# A nanobody against a Nocardia sigma 54 modulation/S30EA-like ribosomal protein

The starting design is a nanobody (VHH) modelled against the strands and an adjoining loop of this Nocardia protein, whose sequence here may be a single domain.

Target: MQIQVNTDSTITGSADLVQQAEATIGTHLERFADQLTRVEVHLSDQNGAKGGSDDIKCVLEARPAGQPPVVVTHRAGSVEASYTGAAEEMNRLLTSRYGKLRHTKGGESIRHLPVD

Starting design: QVQLQESGGGLVQAGGSLRLSCAASGYSISDATMAWYRQAPGKEREFVAAIGIFGGTDYADSVKGRFTISRDNAKNTVYLQMNSLKPEDTAVYYCAADYPEEGSNTEYWGQGTQVTVSS

Numbering is sequential along each chain and follows no antibody scheme. In the binder's CDR2, I53 and F54 cover target H42, V59, E61 and V71, while D58 pairs with target R63. Binder T33, Y37, F47 and A50 surround target P68 and P69, and CDR3 meets target V71, V72 and R75.

All structures and outcomes here are computational predictions, untested by experiment. Each design is made from the best one so far, called the template, and compared with it.

## CDR2 and the target surface around E61 and R63

D58E lengthens the CDR2 aspartate that forms a salt bridge with target R63. The design is predicted to bind better and becomes the template. E58 lies against R63 and hydrogen bonds to the backbone of target G66, so the extra methylene probably brings the loop within reach.

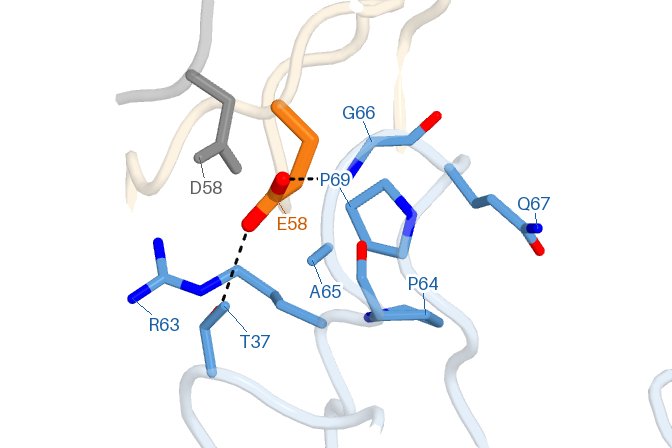
D58E, with the old side chain in gray, the new one in orange, and target residues including R63, G66 and Q67 in blue. These views use one predicted model apiece and draw its polar contacts as dashes; only those that persist from model to model count as bonds in the text.

F54N/G103R changes the CDR2 phenylalanine resting on target H42, V59 and E61, along with a CDR3 glycine that grazes target E89. Computed binding drops sharply. The nanobody can no longer be placed reliably. Losing the aromatic ring is a plausible cause, but the two mutations cannot be separated.

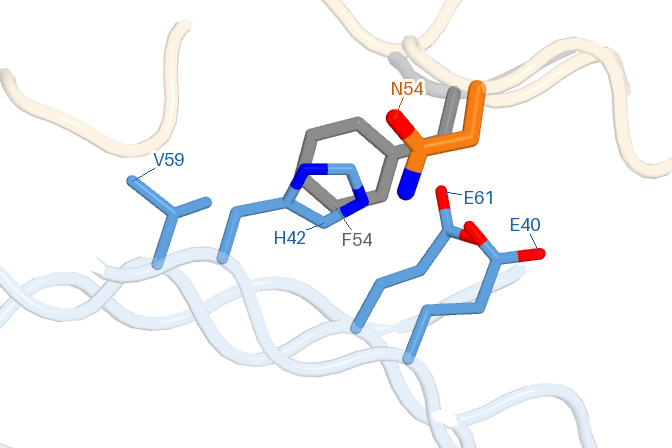
F54N laid onto the template's pose, with target E40, H42, V59 and E61.

G52Y adds a large ring to a CDR2 position that only brushes target E61. This design underperforms in silico. Its binding mode is uncertain, and there may be too little room here for a side chain.

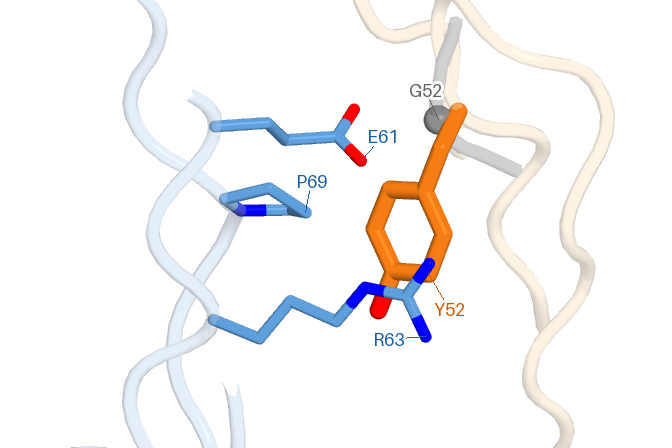
G52Y with target E61, R63 and P69.

E58W replaces the glutamate touching target R63 and G66 with tryptophan. The mutation is predicted to be strongly deleterious. No dependable arrangement emerges, perhaps because the indole is bulky and offers no negative charge beside the arginine.

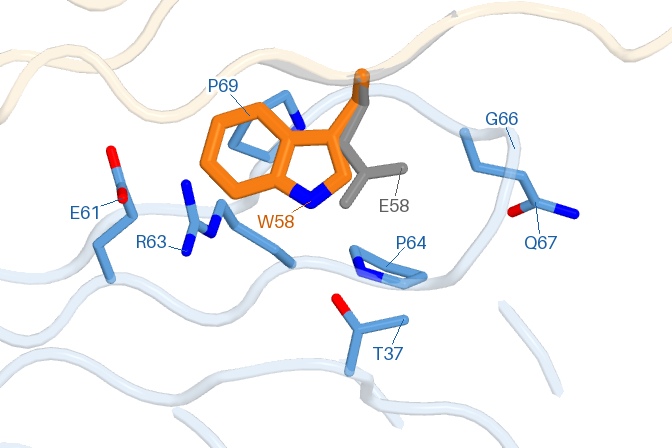
E58W laid onto the template's pose, near target R63, G66 and Q67.

I53V trims one carbon from the CDR2 residue that contacts target V71 and makes a backbone hydrogen bond to target E61. Computed binding rises greatly, and the template now carries I53V/D58E. Valine keeps both interactions. Elsewhere, binder T33 gains a hydrogen bond to the backbone of target P69, and binder E58 and P100 pick up target Q67 and V72, respectively. Binder F47 leaves target G66, and binder E102 loses its hydrogen bond to target R75. The smaller side chain may let the whole interface settle more snugly.

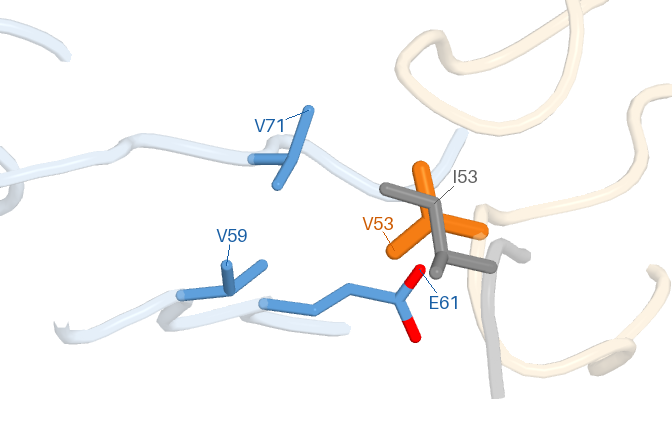
I53V with target V59, E61 and V71.

E58N puts a shorter, neutral amide in place of the glutamate, which now forms a salt bridge with target R63, hydrogen bonds to target G66 and touches target Q67. The design is predicted to bind worse. N58 hydrogen bonds to the Q67 backbone instead and has no salt bridge, suggesting that both charge and length matter.

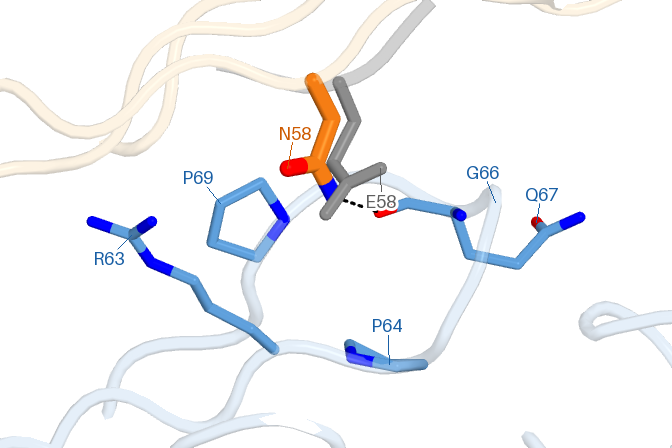
E58N with target R63, G66 and Q67.

## CDR3, the target helix and the CDR2 flank

E107V removes a CDR3 salt bridge to target R97. It is predicted to be neutral, and the template stays unchanged. V107 rests against target L113 and P114, and binder Y37 and D98 also gain contact with L113. These new contacts may roughly repay the lost charge pair.

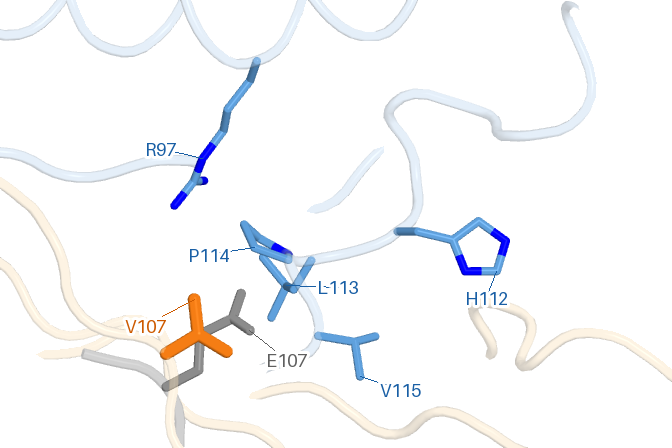
E107V with target R97, L113 and P114.

G56M gives a long side chain to a CDR2 glycine in faint contact with target R63 and P69. Computed binding goes down. Methionine reaches target R38, E61 and R63, but all are charged, and covering them with a nonpolar group may cost more than it returns.

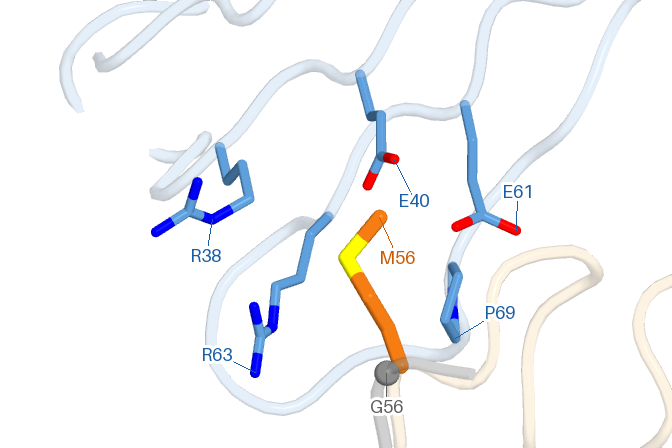
G56M with target R38, E61 and R63.

D98E extends another CDR3 acid paired with target R97. The design underperforms the template in silico. E98 keeps the salt bridge, but binder E107 loses its own, so the longer side chain may disturb how the two acids share the arginine.

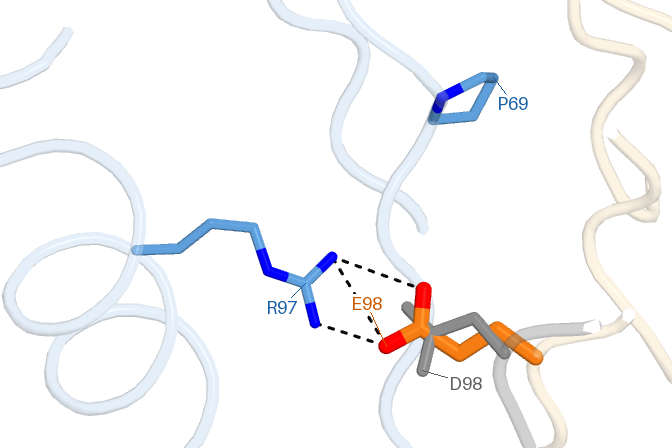
D98E with target P69 and R97.

S104G/E107V changes a CDR3 serine with no lasting target contact and again removes the glutamate paired with target R97. The pair outperforms the template in silico, and both mutations are carried forward. G104 has no stable partner, and V107 only skims target R97, L113 and P114, so the contacts do not explain the gain. Since E107V alone is neutral, S104G appears to contribute, by itself or in combination, perhaps by easing the loop's turn.

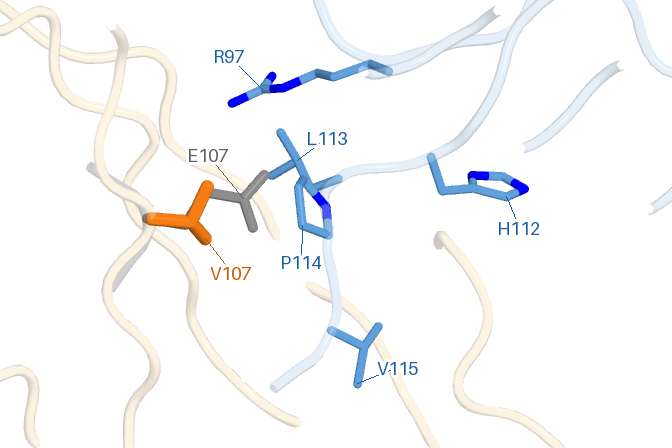
E107V in the S104G/E107V design, with target R97, L113 and P114.

F54A/P100Y removes the CDR2 ring lying across target E40, H42, V59 and E61 and replaces the CDR3 proline on target V71 and V72. The design is predicted to bind much worse. It has no trustworthy docked position. Either a cavity at 54 or added bulk and lost rigidity at 100 could be responsible.

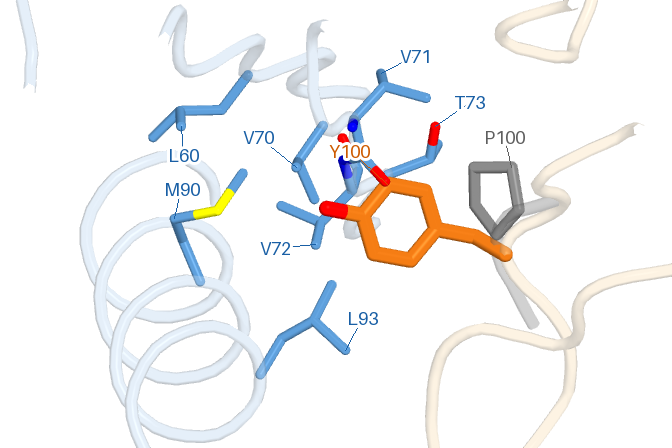
P100Y laid onto the template's pose, near target V71, V72 and L93.

T106K adds a positive charge at a CDR3 position with no consistent target contact. Computed binding is essentially unchanged, and the mutation is not kept. Lysine finds no partner either, probably because it faces solvent.

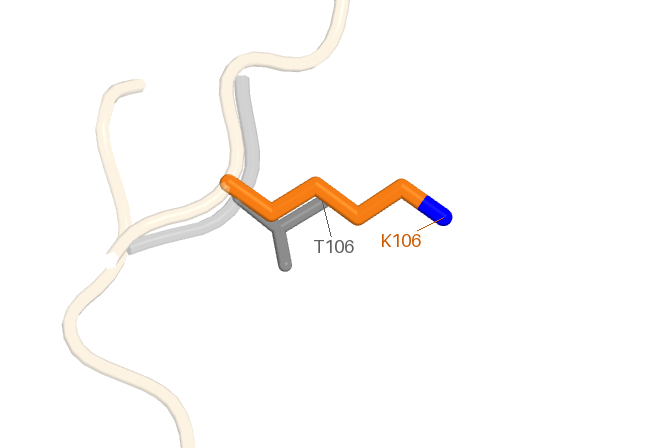
T106K, with no target residue near enough to draw.

## The CDR loops along the target strands

V53I restores isoleucine where the binder's valine touches target V71 and hydrogen bonds through its backbone to target E61. The reversion is predicted to be strongly deleterious. I53 still meets V71 but loses the hydrogen bond. Isoleucine makes that bond in the starting design, so the likelier underlying problem is that its extra bulk strains the fit.

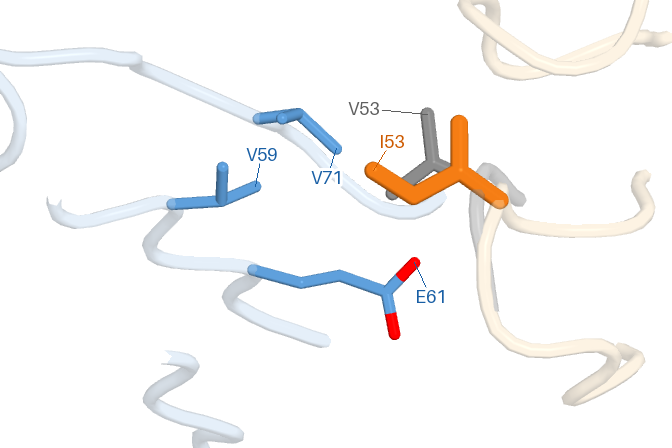
V53I with target V59, E61 and V71.

G52D/F54Y places an acid at the glycine lightly touching target E61 and P69, and adds a hydroxyl to the ring on target E40, H42, V59 and E61. Computed binding falls steeply. The modelled complex is too uncertain to interpret. Aspartate could be crowded or repelled by E61, or the hydroxyl may not fit.

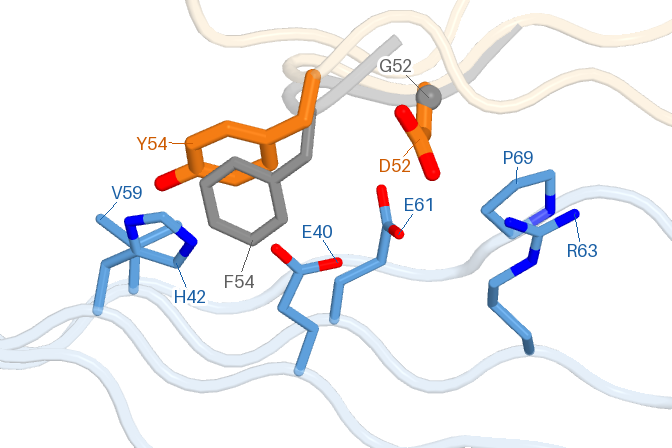
G52D/F54Y laid onto the template's pose, near target E40, H42, V59 and E61.

E102S replaces a CDR3 glutamate that meets target R75 in the starting design but has no steady partner in this template. The design is predicted to bind about as well and is not adopted. Serine is similarly unengaged, although binder W109 gains contact with target P114. The charge seems dispensable here.

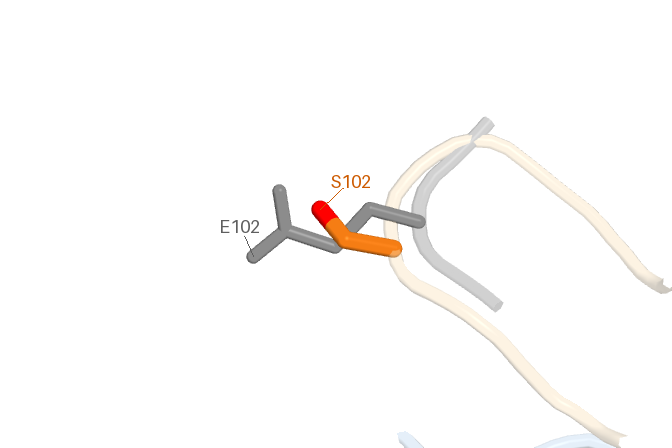
E102S, with no target residue within drawing range.

G52N/T57Q alters the CDR2 glycine beside target E61 and P69 and the threonine whose backbone hydrogen bonds to target R63. It underperforms badly in silico. No reliable placement is found. Suspicion falls on G52N, since every design replacing that glycine fares worse, but neither mutation is tested alone.

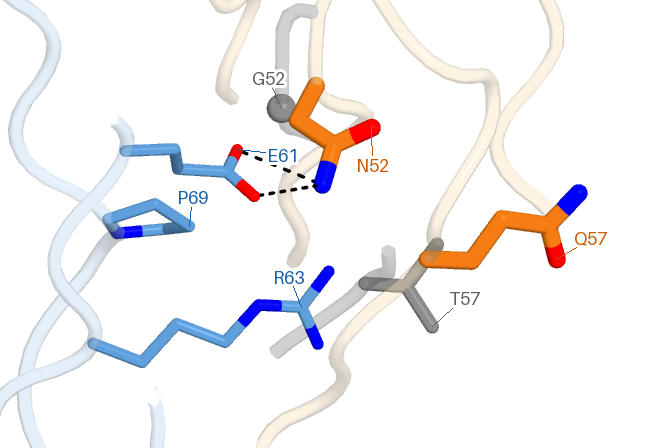
G52N/T57Q with target E61, R63 and P69.

T57Y changes only that threonine, with its backbone bond to target R63. The predicted effect is neutral, so the template retains threonine. Tyrosine preserves the bond, presumably because a main-chain interaction depends little on the side chain.

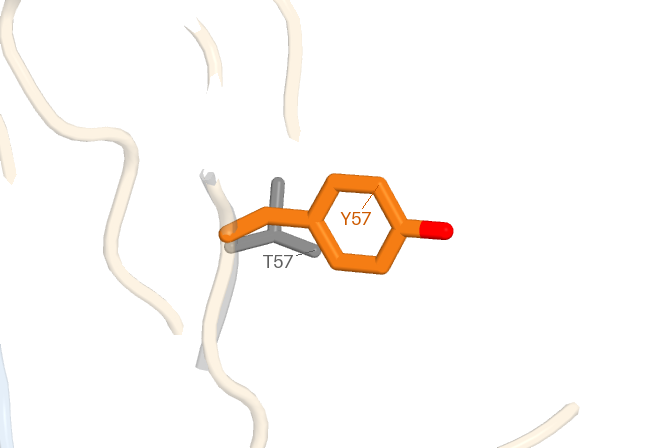
T57Y, with no target residue close enough to show.

N105F puts a ring in place of the CDR3 asparagine that hydrogen bonds to the backbone of target V71 and touches target L93. The design is predicted to bind far worse. F105 contacts target L93 and R97 but loses the hydrogen bond, and binder E58 parts from target Q67. Nonpolar contact apparently cannot replace this polar anchor.

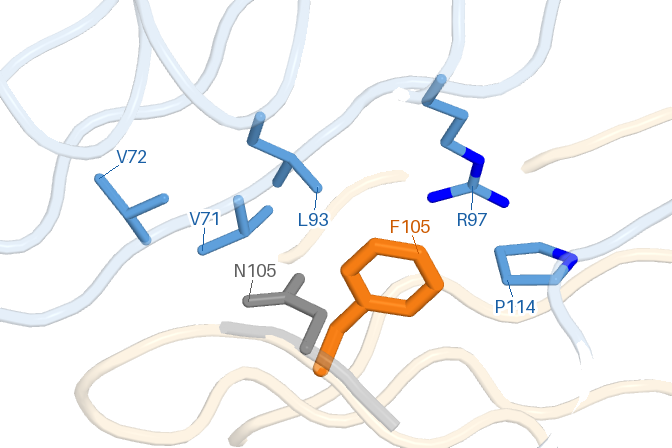
N105F with target V71, L93 and R97.

V53M swaps the compact valine at target E61 and V71 for a long, unbranched side chain. Computed binding goes down by a wide margin. Methionine contacts target V59 instead, and the nanobody shifts, losing the backbone bond to E61 and the bond from binder T33 to target P69. As with isoleucine, the site seems to resist a residue larger than valine.

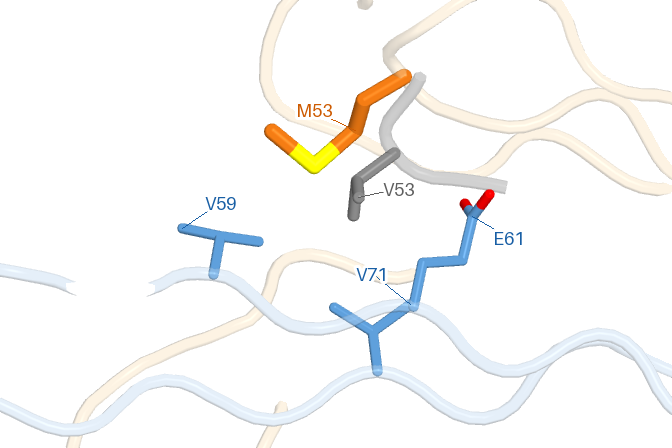
V53M with target V59, E61 and V71.

## The interface as a whole

The best design is I53V/D58E/S104G/E107V. It is predicted to bind far better than the starting design, and its interface is modelled with confidence.

Final design: QVQLQESGGGLVQAGGSLRLSCAASGYSISDATMAWYRQAPGKEREFVAAIGVFGGTEYADSVKGRFTISRDNAKNTVYLQMNSLKPEDTAVYYCAADYPEEGGNTVYWGQGTQVTVSS

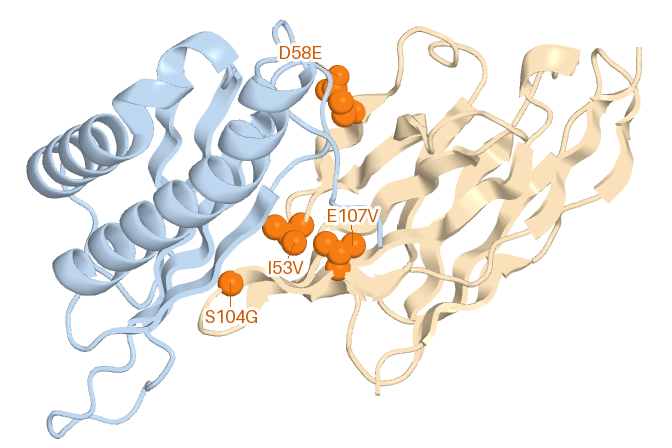
The final complex, with the target in pale blue, the binder in pale orange and side chains that differ from the start as orange spheres.

The predictions favor a CDR2 that fits closely against the target strands. Binder position 53 does best with a small, branched valine beside target V71, and position 58 with a long, acidic glutamate near target R63, G66 and Q67. Binder F54 covers target E40, H42, V59 and E61 and appears worth keeping, although it is only changed alongside other residues. Backbone hydrogen bonds from binder positions 53 and 57 tie the loop to target E61 and R63.

In CDR3, the predictions favor asparagine at 105 for its bond to the target V71 backbone, and the short aspartate at 98 opposite target R97. Binder P100 supplies nonpolar contact with target V71 and V72. Around this core, binder T33, F47 and A50 hold target P68 and P69, while binder Y37 and W109 meet target L113 and V115. Glycine at binder position 104 and valine at 107 are favored as a pair, and positions 57, 102 and 106 tolerate the single mutations tried.

The changes to avoid in the binder, according to these predictions, are side chains on G52 or G56, extra bulk at 53, loss of the acid at 58, a longer acid at 98 and a nonpolar ring at 105.